The target is a chemotaxis phosphatase CheX-like domain-containing protein from Paenibacillaceae.

Target sequence: MFDATRTNVNLMEAYMLNEFEVITKVGENVLKGYLGLNAQPLRQQEQQESYIGKDIGVIIQLVGQMDGQVICTMNLDTVKSLIGRMMGGLEIGQLDDMCWSALQEFGNWIVSGIAIELSELGIDVNITHPIIQEGFTIIHSRSKFMAVPISTEIGTVEIYISLEKNNQVAV

Starting minibinder: MEKVYRVLKALYDEYKDREGPDELLRMFLRRMRFILKSEEAAREFRRELARRFGVELSEEAFEEALEEYREFRERIRRR

Predicted structure:
Amino acid sequence: MFDATRTNVNLMEAYMLNEFEVITKVGENVLKGYLGLNAQPLRQQEQQESYIGKDIGVIIQLVGQMDGQVICTMNLDTVKSLIGRMMGGLEIGQLDDMCWSALQEFGNWIVSGIAIELSELGIDVNITHPIIQEGFTIIHSRSKFMAVPISTEIGTVEIYISLEKNNQVAV
Amino acid sequence: MEKVYRVLKALYDEYKDREGPDELLRMFLRRMRFILKSEEAAREFRRELARRFGVELSEEAFEEALEEYREFRERIRRR
Repeated sequence: MFDATRTNVNLMEAYMLNEFEVITKVGENVLKGYLGLNAQPLRQQEQQESYIGKDIGVIIQLVGQMDGQVICTMNLDTVKSLIGRMMGGLEIGQLDDMCWSALQEFGNWIVSGIAIELSELGIDVNITHPIIQEGFTIIHSRSKFMAVPISTEIGTVEIYISLEKNNQVAV
Repeated sequence: MEKVYRVLKALYDEYKDREGPDELLRMFLRRMRFILKSEEAAREFRRELARRFGVELSEEAFEEALEEYREFRERIRRR
């Protein structure tokens, strides 16, 4: 069993978490490594009070030693191109249940990669089932979002992360 | 692809003591169904699971999981 007081303090002090580097590493791995896309993270690092979604988003919660969420958002044309590539080069007209499943699996690969990077830093989290956002959506979080746009030949995939760190009163 | 297996290793470690090898196989094939583009790729994936994780699978369980995968791929082809 963890010593809860020591674990919380040590995790905050031991964490050299760079959310931008985690997102870019995972985003490149999935987009380039799985899907063969030219993925170029834009170096614009934006801390935002809110997630402001594009046409479609995939939302996954993190629960554990840190709580938070990961959101992948894209315009509709980019979503269709992404899903088409995942299905072997199909043209996607209407988004149906298989298309939503493809998008959820994309989200799963992103968030699972992030969870592994966190685990390498000693931060253990569980992930929830992905939720699809369709239409205009704003999400507010206690912790600010880090937003990283990743440019590809099919459009921009933007990845948001919000992590709530355990805060201890400084002595 | 090594990063793929790192994700699967994390899943394996989480579920290996709770699930039998047949359910682990189904879980992994479902996670990989958009990455594995052919039956040949699914059979190679099974061999990689055995090599990397030591997961021993019954032929019956694999053929059942493979049939689920074939049905999924057929739905894609019919689009």

Every structure and change in binding described here is predicted; none is measured.

What happens if the binder takes three swaps: arginine 6 to tryptophan and glutamate 14 to phenylalanine in helix 1, and phenylalanine 34 to leucine in helix 2? The starting design cannot be placed reliably on the target, so its contacts are unknown. Computed binding holds about level, and the start remains the parent sequence, on which the next trial builds. The variant's placement is also uncertain.

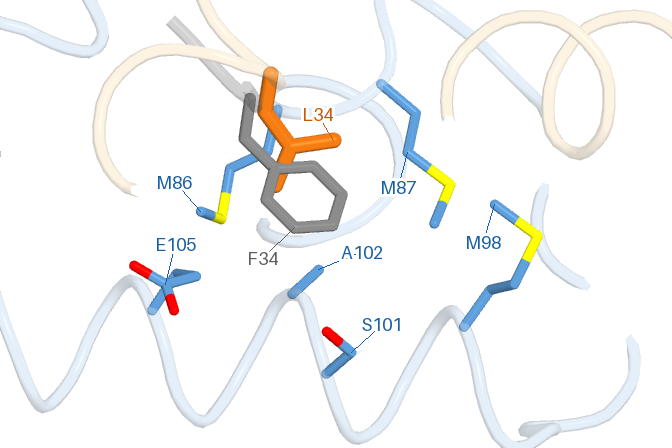
Phenylalanine 34 to leucine, with the old side chain gray, the new one orange, and target residues including Met86, Met87 and Met98 blue. The close-ups each come from a single predicted structure, whose polar contacts are dashed; a bond that most other predictions lack is treated as absent in the text.

What about arginine 6 to phenylalanine, valine 7 to tyrosine and phenylalanine 34 to methionine, in the same two helices? Computed binding goes down and the swaps are dropped. There is no dependable structure to say why.

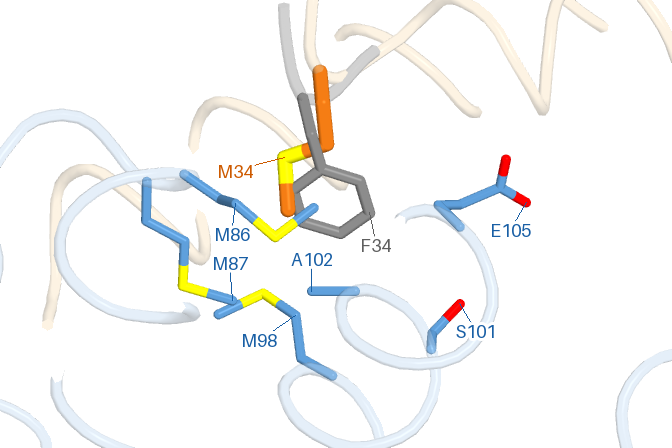
Phenylalanine 34 to methionine, with target Met86, Met87 and Met98.

How does the binder fare with valine 4 to leucine, arginine 31 to phenylalanine and phenylalanine 34 to leucine? This trial also sends computed binding down, again without trustworthy contacts to interpret. The parent sequence stays.

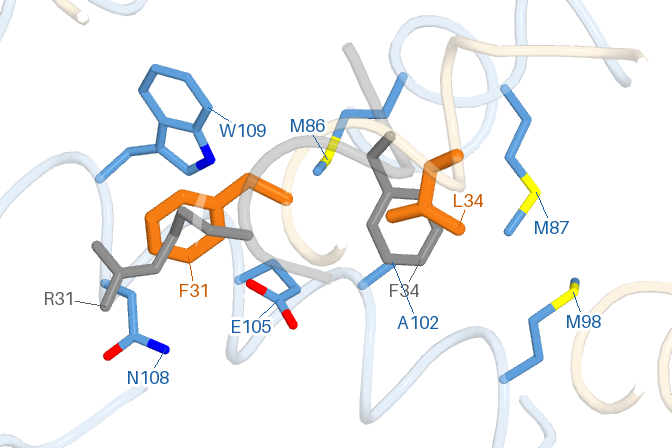
Phenylalanine 34 to leucine and arginine 31 to phenylalanine, with target Met98, Glu105 and Trp109.

And if we take valine 7 to aspartate and glutamate 14 to leucine in helix 1, with methionine 32 to phenylalanine in helix 2? Computed binding goes up sharply, and this becomes the parent sequence. The binder now has a defined position: Asp7 hydrogen-bonds to target Asn29 and Tyr34, Leu14 rests against target Ser119, and Phe32 meets target Tyr34 and Trp109. Polar anchoring and aromatic packing may both help, but no single swap can take the credit.

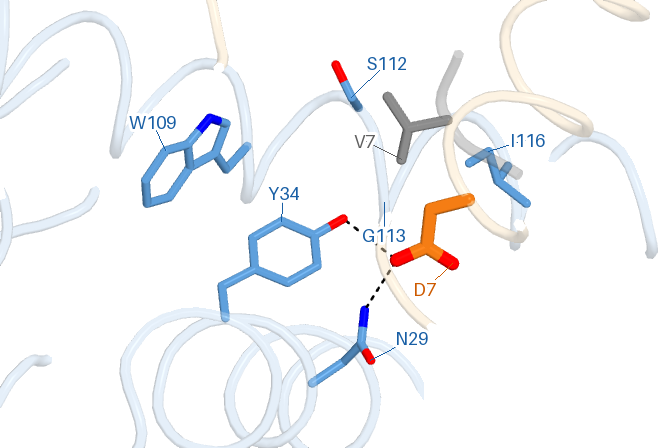
Valine 7 to aspartate, with target Asn29, Tyr34 and Trp109.

What should we expect from lysine 3 to glutamine, tyrosine 15 to leucine and arginine 33 to glycine? Lys3 grazes target Asn29, Gly33 and Tyr34, Tyr15 hydrogen-bonds to the backbone of target Val125, and Arg33 brushes target Ser101 and Glu105. Computed binding goes far down, so nothing is kept. Gln3 gains a hydrogen bond to target Asn29, but Leu15 and Gly33 make no lasting contact, and binder Arg18 loses its salt bridge to target Asp124. Those losses probably outweigh the gain, and glycine may weaken helix 2.

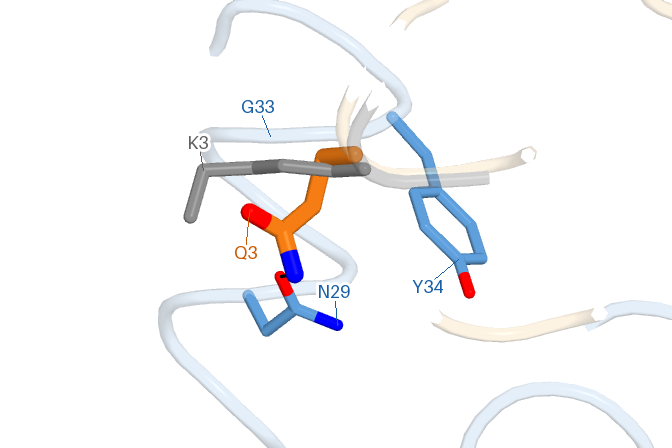
Lysine 3 to glutamine, with target Asn29, Gly33 and Tyr34.

Where do tyrosine 15 to phenylalanine, arginine 31 to phenylalanine and arginine 75 to methionine lead? Tyr15 holds its bond to the target backbone. Arg31 lies along target Glu105, Asn108 and Trp109, with a salt bridge to Glu105 and a hydrogen bond to Ser112. In helix 4, Arg75 pairs with target Asp97 and touches Met98. Down goes computed binding, steeply, and the parent sequence stands. Phe31 and Met75 retain some packing, but all three side chains lose their polar links, suggesting that nonpolar bulk cannot replace them.

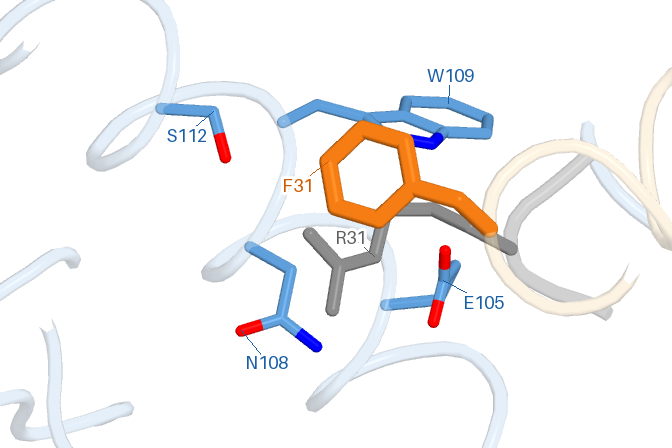
Arginine 31 to phenylalanine, with target Glu105, Asn108, Trp109 and Ser112.

What does arginine 18 to serine do alone? From helix 1, Arg18 forms a salt bridge with target Asp124 and a hydrogen bond with Asn126. Computed binding goes down, so arginine stays. Serine holds neither partner, presumably because it is short and uncharged.

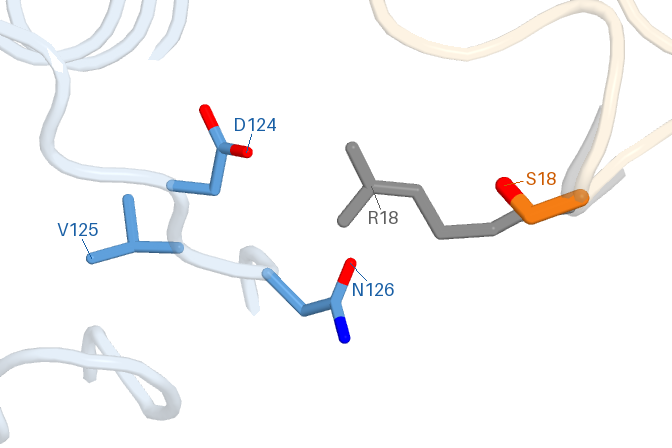
Arginine 18 to serine, with target Asp124, Val125 and Asn126.

How about leucine 11 to phenylalanine, phenylalanine 32 to isoleucine and phenylalanine 72 to tyrosine? Leu11 sits against target Ser112 and Ile116, Phe32 against target Tyr34 and Trp109, and Phe72 against target Met98. The combination takes computed binding down and is set aside. Tyr72 keeps its partner, but Phe11 loses target Ile116 and Ile32 loses both rings. Poorer packing is the likely cause, despite contacts gained elsewhere.

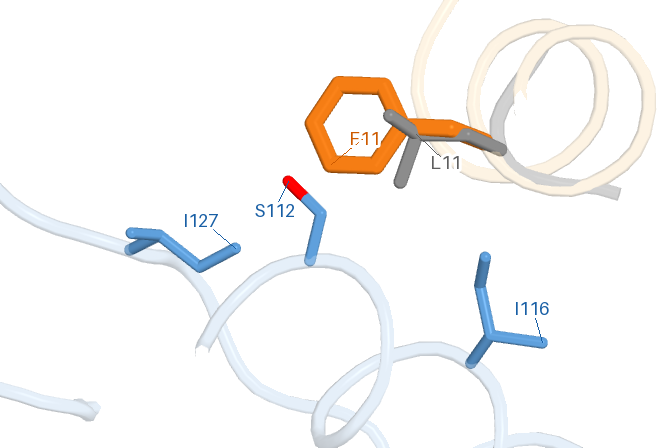
Leucine 11 to phenylalanine, with target Ser112, Ile116 and Ile127.

What follows from tyrosine 15 to glycine, arginine 18 to tyrosine and arginine 75 to phenylalanine? The first two residues bond to the target strand from Asp124 to Asn126, while Arg75 meets target Asp97 and Met98. Computed binding goes down a long way, and the swaps are discarded. Gly15 and Tyr18 let go of the strand, and Phe75 keeps only target Met98. The missing polar links plausibly account for it.

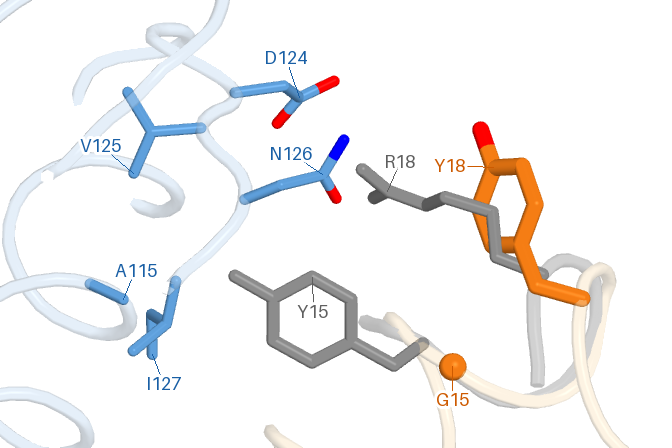
Arginine 18 to tyrosine and tyrosine 15 to glycine, with target Asp124, Val125 and Asn126.

Which way does leucine 11 to valine move things, at the helix 1 position facing target Ser112 and Ile116? Computed binding goes down sharply, and leucine is retained. Val11 touches only target Ile116. Since phenylalanine also loses a partner here, leucine's shape seems suited to reaching both; valine is also less favorable in a helix.

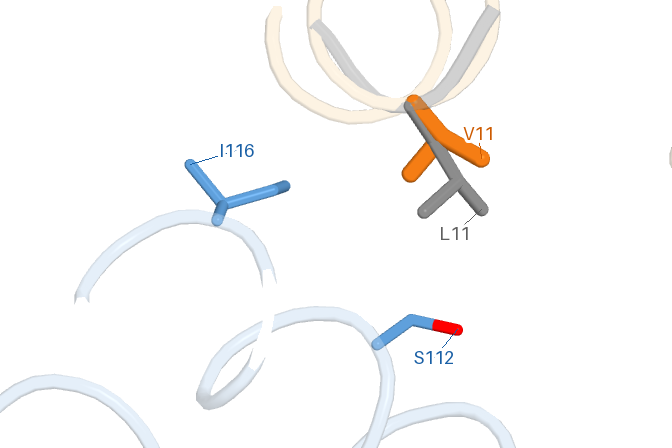
Leucine 11 to valine, with target Ser112 and Ile116.

What of phenylalanine 72 to isoleucine, where helix 4 leans on target Met98? Computed binding goes up, and the swap joins the parent sequence. Ile72 keeps that contact. Binder Phe34 trades target Met86 for Met98, binder Ile35 picks up Met86, and binder Arg75 adds a salt bridge to target Asp96. The smaller side chain may let its neighbors settle more closely.

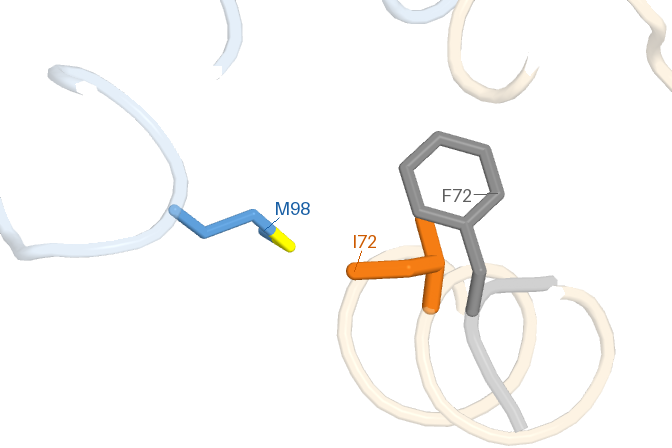
Phenylalanine 72 to isoleucine, with target Met98.

What comes of lysine 3 to asparagine, alanine 10 to leucine and phenylalanine 62 to lysine? Lys3 only skims the target around Tyr34, Ala10 touches target Ile116, and Phe62 in helix 4 has no consistent target partner. Up goes computed binding, and all three swaps enter the parent sequence. Asn3 nestles against target Tyr34, Leu10 keeps target Ile116, and Lys62 stays off the interface. Snugger packing along helix 1 could explain this, though the effects cannot be separated.

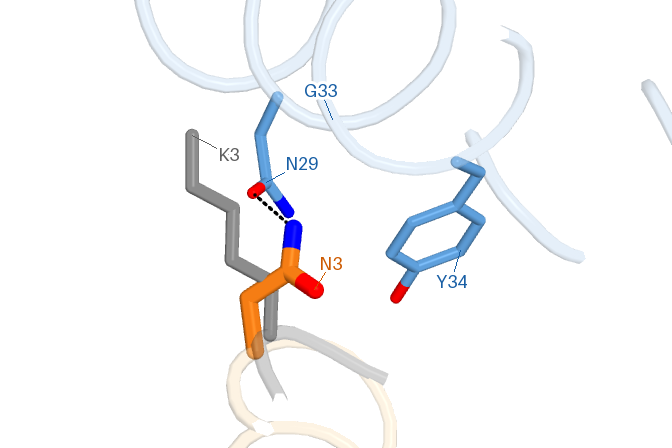
Lysine 3 to asparagine, with target Asn29, Gly33 and Tyr34.

How do arginine 18 to histidine, isoleucine 35 to arginine and isoleucine 76 to asparagine play out? Arg18 holds target Asp124 and Asn126. Ile35 touches target Trp109 and shares a backbone hydrogen bond with target Met86, while Ile76 covers target Met87 and Met98. Computed binding goes down heavily, leaving the parent sequence unchanged. His18 loses the strand, Arg35 bonds to the backbone of target Tyr34 instead of Met86, and Asn76 scarcely reaches target Met98. Any of these could contribute.

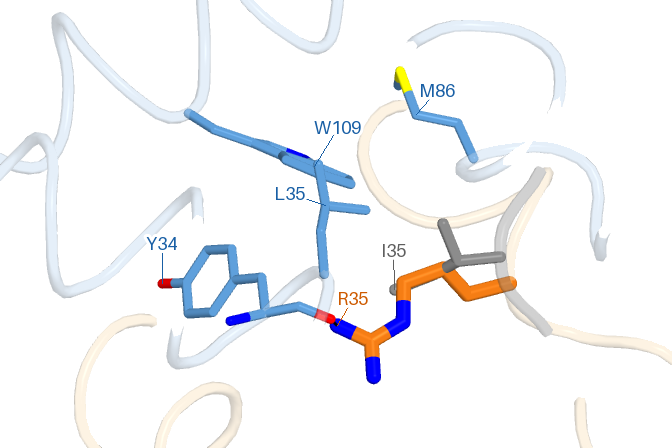
Isoleucine 35 to arginine, with target Tyr34, Met86 and Trp109.

What if the swaps are arginine 6 to asparagine, arginine 31 to histidine and arginine 79 to glutamate? Arg6 brushes target Asn29, and Arg31 has its network around target Glu105. Arg79, at the binder's end, touches target Leu90, bonds to the Gln94 backbone and pairs with Asp96. Computed binding goes down, and none is kept. Asn6 loses contact. His31 hydrogen-bonds to target Glu105 but gives up the salt bridge and the Ser112 bond, and Glu79 brings negative charge near target Asp96. Poorer charge matching is a likely reason.

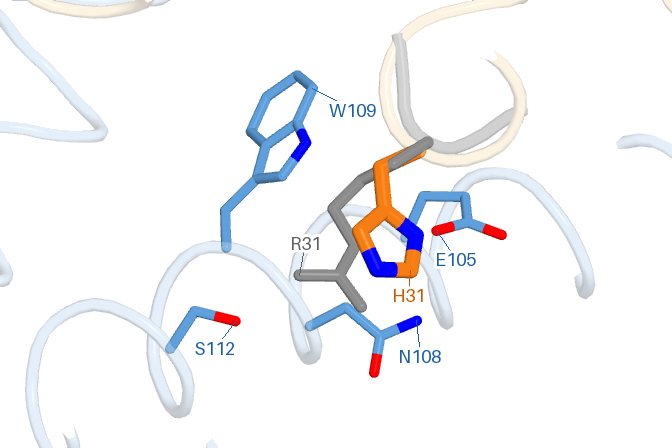
Arginine 31 to histidine, with target Glu105, Asn108, Trp109 and Ser112.

What is the effect of phenylalanine 32 to leucine, where helix 2 meets target Tyr34 and Trp109? This swap brings computed binding down and is dropped. Like isoleucine earlier, leucine makes no stable target contact, which suggests that reaching these rings takes a larger, aromatic side chain.

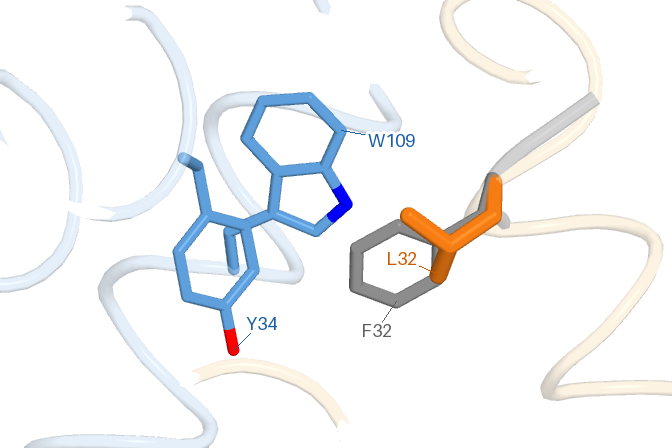
Phenylalanine 32 to leucine, with target Tyr34 and Trp109.

The best design, with computed binding far above the start, carries the new residues Asn3, Asp7, Leu10, Leu14, Phe32, Lys62 and Ile72: MENVYRDLKLLYDLYKDREGPDELLRMFLRRFRFILKSEEAAREFRRELARRFGVELSEEAKEEALEEYREIRERIRRR

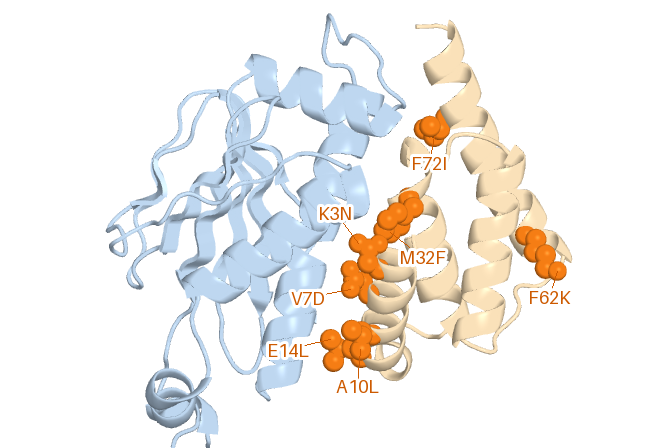
The final complex, with the target pale blue, the binder pale orange and side chains that differ from the start as orange spheres.

So what does this target want from a binder? Along helix 1, the predictions favor leucine at 11 against target Ser112 and Ile116, and arginine at 18 beside target Asp124. They also favor phenylalanine at 32 against target Tyr34 and Trp109, and isoleucine over phenylalanine at 72 on target Met98. Single swaps support each of these.

Grouped swaps and modelled contacts point, less firmly, to hydrogen bonds from binder Asp7 and Tyr15, and to arginines at 31, 75 and 79 facing target Glu105, Asp97 and Asp96. They also suggest leucines at 10 and 14 against the target helix, and nonpolar side chains at 34, 35 and 76 around the target's methionines and Trp109. The predictions argue against stripping out the polar anchors, placing an acid beside target Asp96, or assuming that one hydrophobic side chain can stand in for another.